SdpR is a bacterial transcriptional repressor. The site considered here spans a helical surface and the strands and loops beside it, mixing exposed nonpolar side chains with polar groups and several lysines.

Target sequence: MERKDILKILKALGDDTRMQIFEMLRDGPLCACKILENLNISQPTLSHHMKILCDCKLVKATKDWKWMHYEIDCGILNVFLSFIGDTKCRR

The starting design was a helical minibinder of 76 residues: GKDEEEEIEESAHIAIEVASDSETEEGADKIISELVGAYPAKLALKYALKFRRENPLDERQLEIINRIIRRLKAAQ

Backbone model:
């Protein structure tokens, strides 16, 4: 994962609505309808946010003929966290 | 552009899913109205027609997509 990929993830999560979506997905995969029920935004606005989260690869979408499902890509998340956490900081 | 067209296609998919799953016709109509108002009617109509042609839709989903198409044609 290159610095430009890390920056895409940071920019994607640097939005209040997209952070809320990420927080919902921490508990497992959700369909678009469930995500929308928990937000006070229009459906086209949700689609815009989901595209940003998917384009940076942090979220993956499964399109079956009936449902759009979204889930965190754990592989991508783990690589991102390894990059950020590779420091000498003490807690 | 290409990214805009992809977003419209995905938005139409989500709208059909959410409107089809709505418990009330008012909820479904709200979702349809949001989609119709969000994008240029000619472009949204192109992708709505593509979606109907390319996907196996049940009776409720067909009703929803046909309402979307009717609204987009009127807005053109």
């Amino acid at each position: 994962m290159e610095r430009k990929d890390i920056l895409k993830i940071l920019k994607a999560l640097g939005d209040d609505t997209r952070m809320q979506i990420f927080e919902m997905l921490r508990d497992g995969p959700l369909c678009a309808c469930k995500i929308l029920e928990n937000l006070n935004i229009s459906q086209p606005t949700l689609s815009h946010h989901m595209k940003i989260l998917c384009d940076c690869k942090l979220v993956k979408a499964t399109k079956d003929w009936k449902w759009m499902h979204y889930e965190i890509d754990c592989g991508i998340l783990n690589v991102f966290l390894s990059f950020i956490g590779d420091t000498k900081c003490r807690r | 552009g290409k990214d805009e067209e992809e977003e419209i296609e995905e938005s139409a998919h989500i709208a059909i899913e959410v409107a089809s799953d709505s418990e009330t016709e008012e909820g479904a109509d709200k979702i349809i109205s949001e989609l119709v108002g969000a994008y240029p009617a000619k472009l949204a109509l192109k992708y709505a027609l593509k979606f109907r042609r390319e996907n196996p839709l049940d009776e409720r989903q067909l009703e929803i997509i046909n309402r979307i198409i009717r609204r987009l044609k009127a807005a053109q």

The binder's first helix made most of the contacts. Its Ile14 lay among target Ala32, Gln43, Ser47 and Met68, flanked by hydrogen bonds from binder Ser11 and Glu17, while the second helix covered target Pro44. All structures and outcomes here were computed, so they are predictions of binding and not measurements. Each mutant was compared with its parent, the best design up to that point, and replacements were carried forward only when the mutant ranked higher.

The first mutant had leucine in place of Glu17 and asparagine in place of Glu34, and it ranked lower. In the parent, Glu17 had rested against target Trp67 and hydrogen-bonded to the backbone of Met68, while Glu34, on the second helix, had bonded to the backbone of target Gln43. The mutant could not be placed reliably on the target. Losing these bonds was a plausible cause, though neither replacement could be blamed alone.

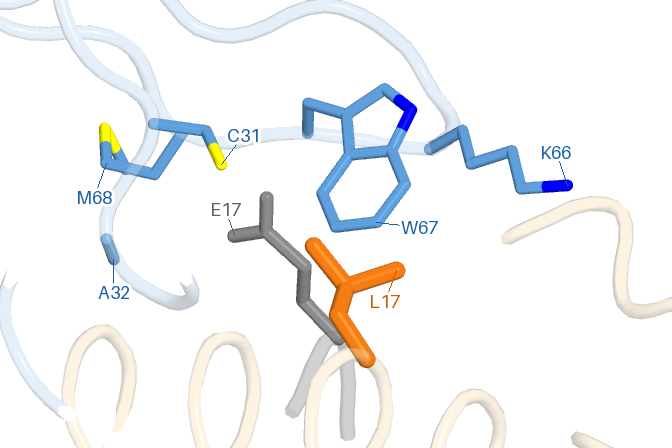
Leucine in place of Glu17 near target Trp67 and Met68, with the old side chain gray, the new one orange and target residues blue. In every panel, a dashed line is a polar contact in that particular model; the text goes by what most predictions agree on, which may be fewer bonds.

Serine in place of Asp3 weakened predicted binding. The aspartate, early in the first helix, had only grazed target Lys51, and the mutant's modelled complex was uncertain. So marginal a contact explained little, although the negative charge may have helped attract the lysine.

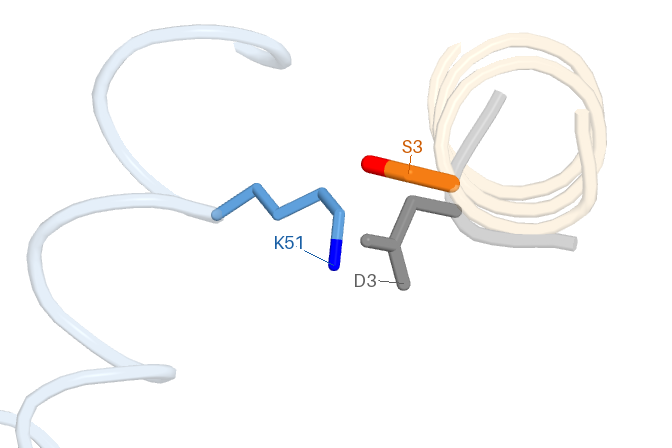
Serine in place of Asp3, beside target Lys51.

With arginine in place of Ser11 and valine in place of Leu35, the design ranked lower. Ser11 had hydrogen-bonded to target Gln43 through both side chain and backbone, whereas Leu35 had scarcely reached Gln43 and Pro44. No dependable binding arrangement emerged. Arginine may have been too large for the serine's space, but the valine could also have contributed.

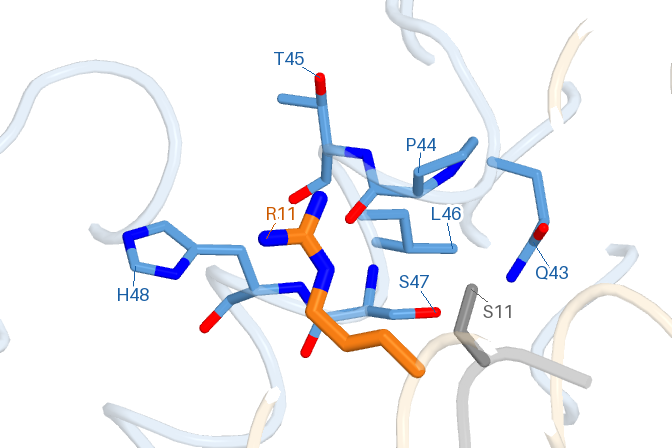
Arginine in place of Ser11, overlaid on the parent's pose near target Gln43, Pro44, Ser47 and His48.

With proline in place of Asp21, predicted binding was weaker. The aspartate had leaned on target Trp67, and the mutant's position on the target was unresolved. Proline lacks a backbone amide hydrogen, so it may have distorted this end of the first helix.

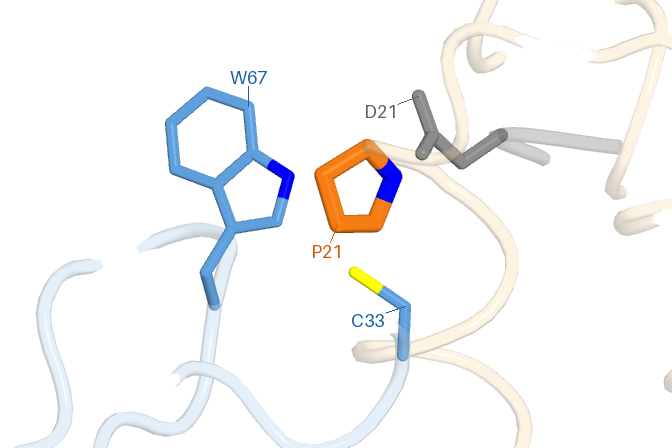
Proline in place of Asp21, with target Cys33 and Trp67.

Tyrosine in place of Glu17 ranked below the parent, and its contacts could not be assigned with confidence. An aromatic ring might seem a good neighbor for target Trp67, but it probably could not reproduce the carboxylate's hydrogen bond to the target backbone at Met68.

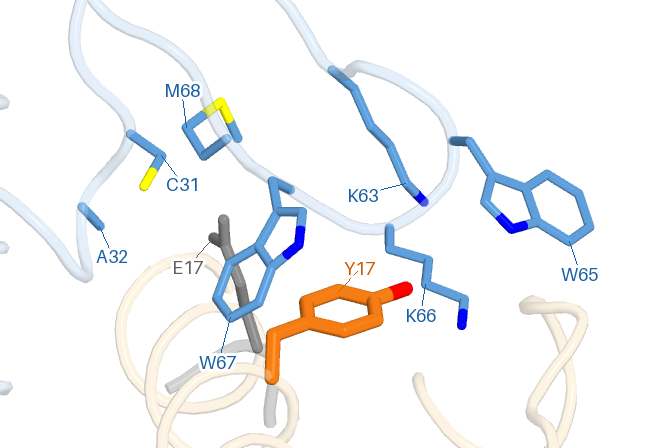
Tyrosine in place of Glu17, near target Cys31, Ala32, Trp67 and Met68.

Histidine in place of Ile14 lowered the design's rank. The isoleucine had fitted among target Ala32, Gln43, Ser47 and Met68, and the mutant gave no trustworthy complex. A flat, polar ring presumably suited this central position less well than a branched hydrocarbon.

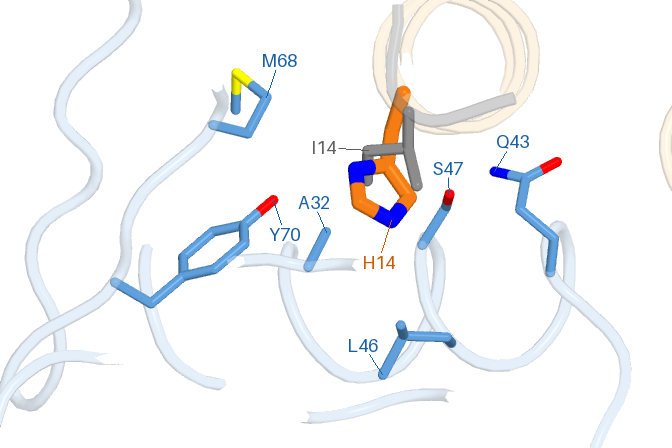
Histidine in place of Ile14, overlaid on the parent's pose among target Ala32, Gln43, Ser47 and Met68.

Phenylalanine in place of Leu35 made predicted binding much stronger. Both side chains, on the second helix, only brushed target Gln43 and Pro44, so direct contact did not explain the gain. Elsewhere, binder His13 now met target Lys63, and binder Asp21 came near the like charge of target Glu37. The larger ring may have improved the binder's own packing and so the seating of its helices. This mutant became the parent.

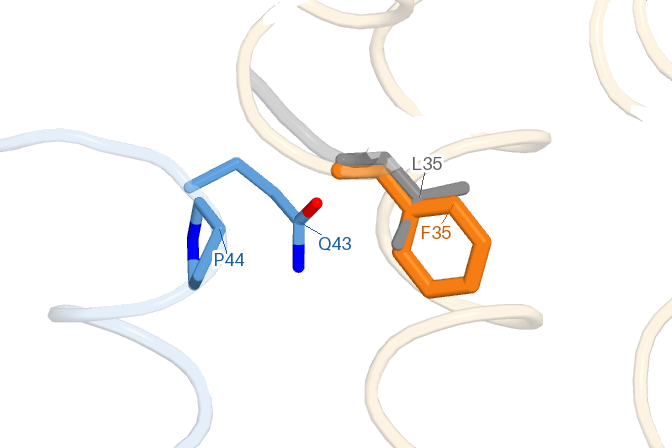
Phenylalanine in place of Leu35, beside target Gln43 and Pro44.

Lysine in place of Asp21 left predicted binding about the same. It kept the contact with target Trp67, added one with Cys33 and removed the like-charge pairing with Glu37. These changes looked favorable but brought no clear benefit, and Asp21 stayed.

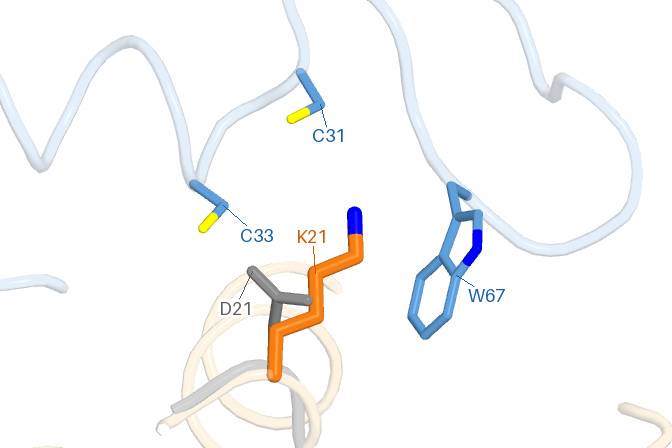
Lysine in place of Asp21, with target Cys31, Cys33 and Trp67.

A mutant with phenylalanine in place of Asp3 and arginine in place of Gln61 ranked about level with the parent. The old residues had only skimmed target Lys51 and Lys66, respectively. Phe3 now lay against Lys51, and Arg61, on the fourth helix, met Lys66 and hydrogen-bonded to its backbone. Closer contact at these outlying positions apparently added little.

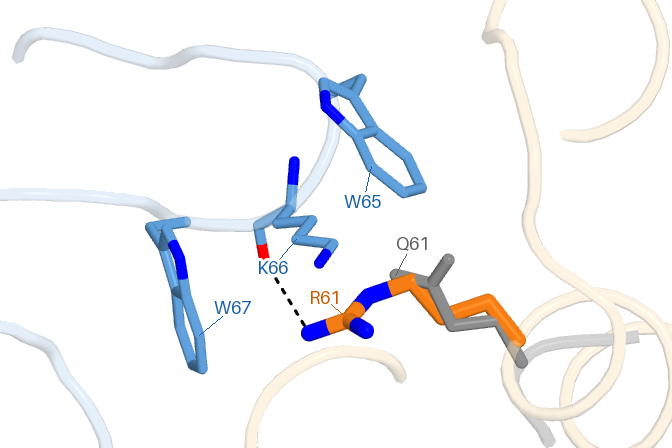
Arginine in place of Gln61, near target Trp65, Lys66 and Trp67.

With tryptophan in place of Asn55, the rank was essentially unchanged. This loop position exchanged a hydrogen bond to target Lys63 for packing against the same lysine, perhaps an even trade.

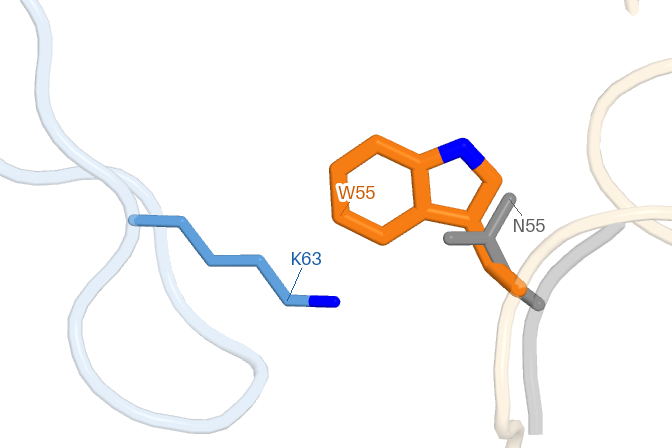
Tryptophan in place of Asn55, beside target Lys63.

Aspartate in place of Ser11 made predicted binding much weaker. In this parent the serine had hydrogen-bonded to target Ser47 as well as Gln43, and the mutant could not be positioned with confidence. A hydroxyl can both donate and accept hydrogen bonds, whereas a carboxylate only accepts and is costly to bury, which may explain the drop.

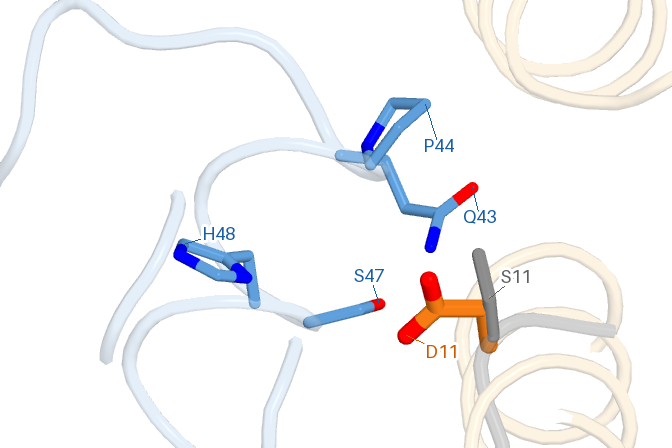
Aspartate in place of Ser11, overlaid on the parent's pose near target Gln43 and Ser47.

Methionine in place of Ile16, together with lysine in place of Asp21, ranked higher. Ile16 had made no steady target contact, while Met16 just reached target Trp67. Lys21 again touched target Cys33 and Trp67 and relieved the like-charge pairing. Binder Glu17 lost its backbone partner at target Met68 and gained one at Cys33, and binder His13 left target Lys63. Since the lysine alone had been neutral, the gain probably came from the methionine or from the combination. Both passed into the new parent.

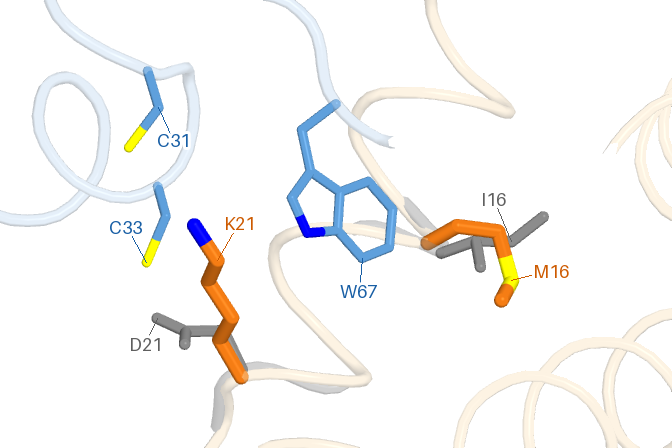
Methionine in place of Ile16 and lysine in place of Asp21, with target Cys31, Cys33 and Trp67.

Aspartate in place of Glu10 and leucine in place of Ile14 gave a mutant that ranked far lower. In this parent Glu10 had only grazed target Met68, whereas Asp10 formed a salt bridge with target Lys63. Leu14 kept the isoleucine's partners and added Met68. However, binder Ser11 exchanged its side-chain bond to target Ser47 for a backbone one, and binder Ala15 lost touch with target Gln43. The helix may have shifted unfavorably, though the two replacements were not separated.

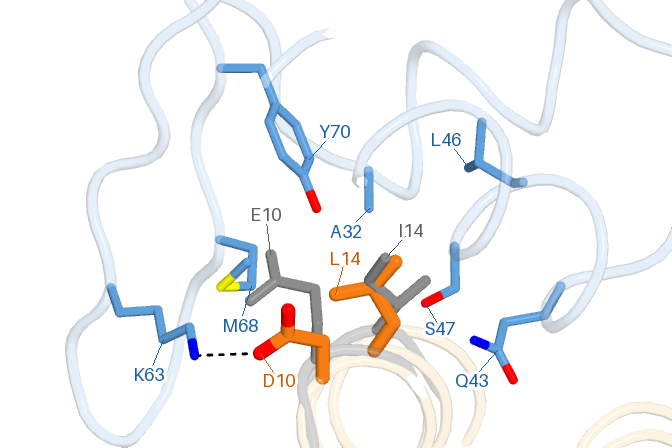
Aspartate in place of Glu10 and leucine in place of Ile14, with target Ala32, Gln43, Ser47, Lys63 and Met68.

With leucine in place of both Glu17 and Glu34, predicted binding was far weaker. Glu17 had bonded to the target backbone at Ala32 and Cys33, and Glu34 at Gln43. No reliable complex was obtained. Leucine side chains cannot form hydrogen bonds, so the result again suggested that at least one of these glutamates was an anchor.

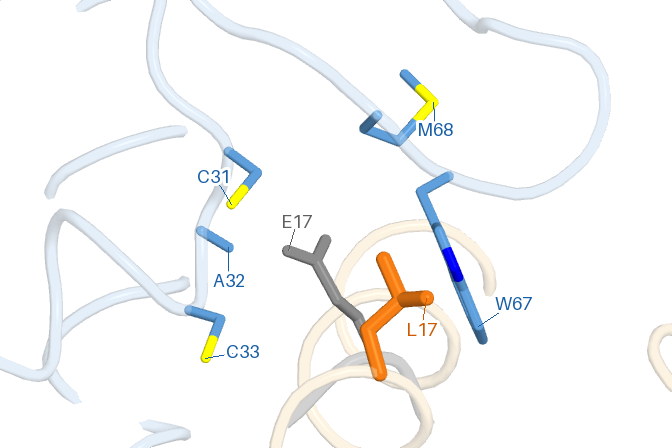
Leucine in place of Glu17, overlaid on the parent's pose near target Ala32, Cys33 and Trp67.

On this parent, tyrosine in place of Glu17 ranked much lower. The ring touched target Cys31, Cys33, Lys66, Trp67 and Met68, but the backbone bonds to Ala32 and Cys33 were gone. Binder Ile14, Ala15 and Lys21 also lost contact with target Ala32, Gln43 and Trp67, respectively. Broad packing seemed a poor substitute for well-placed hydrogen bonds.

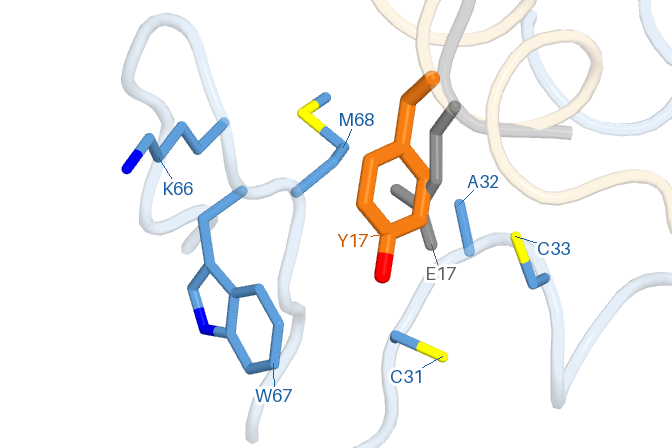
Tyrosine in place of Glu17, among target Cys31, Ala32, Cys33, Lys66, Trp67 and Met68.

Methionine in place of Glu10 strengthened predicted binding greatly. Where the glutamate had hardly reached target Met68, methionine settled against target Met50, Lys51 and Cys54. Its flexible, nonpolar chain likely suited the two sulfur-containing residues and the lysine's hydrocarbon stem. Binder Asp3 also gained a salt bridge to target Lys51, while approaching the like charge of target Asp55. This mutant became the parent.

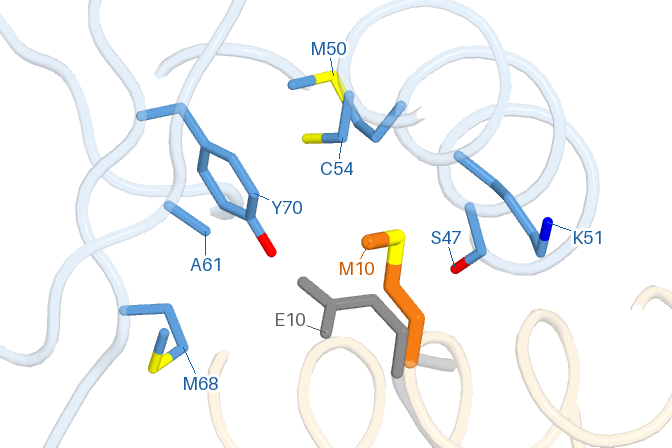
Methionine in place of Glu10, with target Met50, Lys51, Cys54 and Met68.

Leucine in place of Ala38 ranked lower. Both residues rested on target Pro44 from the second helix, so the contacts offered no explanation, although the extra bulk may have fitted poorly.

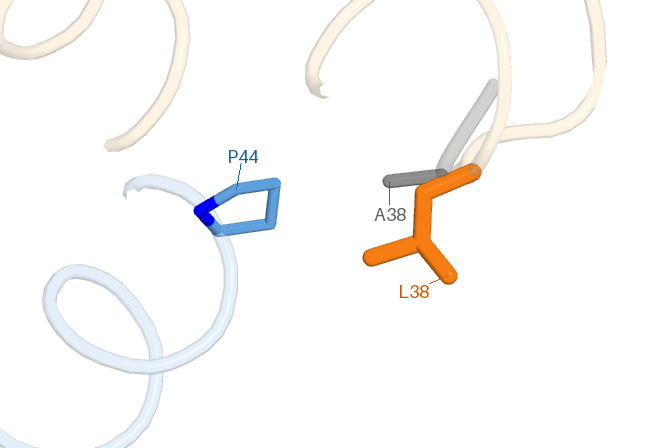
Leucine in place of Ala38, beside target Pro44.

With glutamine in place of Val18, predicted binding was weaker. Glutamine retained the valine's contacts with target Cys33 and Leu36 and also reached Gln43, while binder Ile14 gained target Leu46. However, binder Ile31 lost target Gln43, and binder Glu34 lost both its contact with target Ser42 and its bond to the Gln43 backbone. The longer, polar side chain may have displaced the second helix.

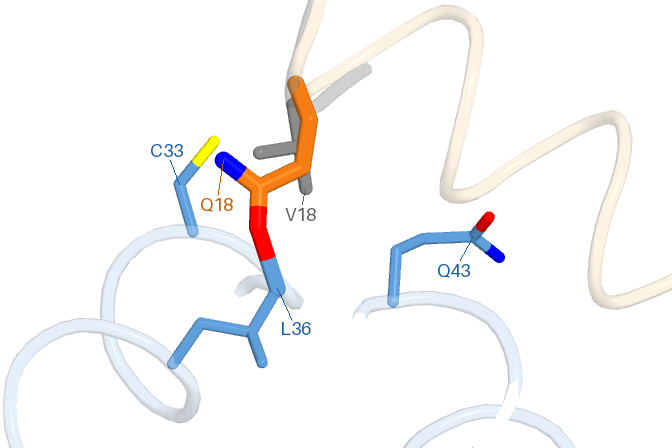
Glutamine in place of Val18, with target Cys33, Leu36 and Gln43.

The best design carried Met10, Met16, Lys21 and Phe35, and ranked far higher than the start: GKDEEEEIEMSAHIAMEVASKSETEEGADKIISEFVGAYPAKLALKYALKFRRENPLDERQLEIINRIIRRLKAAQ

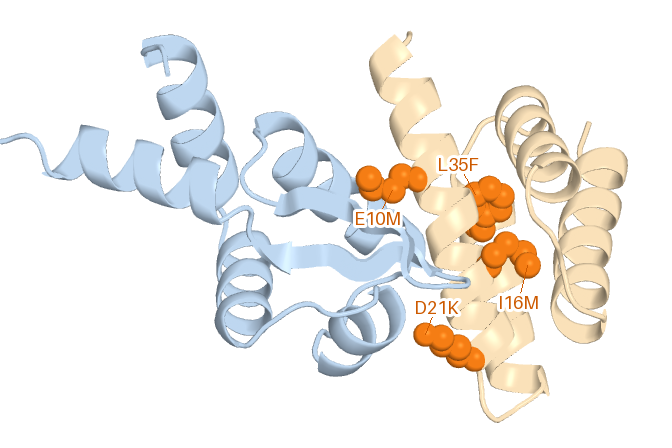
The final complex, with the target pale blue, the binder pale orange and side chains that differ from the start as orange spheres.

Against SdpR, the predictions favored a first helix combining nonpolar packing with precise hydrogen bonds. The packing came from methionine at binder position 10 against target Met50, Lys51 and Cys54, isoleucine at 14 against Ala32, Gln43 and Ser47, and valine at 18 against Cys33 and Leu36. The hydrogen bonds came from a small hydroxyl at 11 for target Gln43 and Ser47, and glutamate at 17 for the backbone of Ala32 and Cys33. Binder Met16 and Lys21 were favored as a pair near target Trp67. On the second helix, the preferred design kept Glu34 at the target's Gln43 backbone and a small Ala38 over target Pro44, with phenylalanine at 35 perhaps supporting the fold. The predictions disfavored charge at 11, polar replacements at 14 or 18, loss of the carboxylate at 17, proline at 21, leucine at 38 and serine at 3, and they gave little reward for added packing at the edges of the site.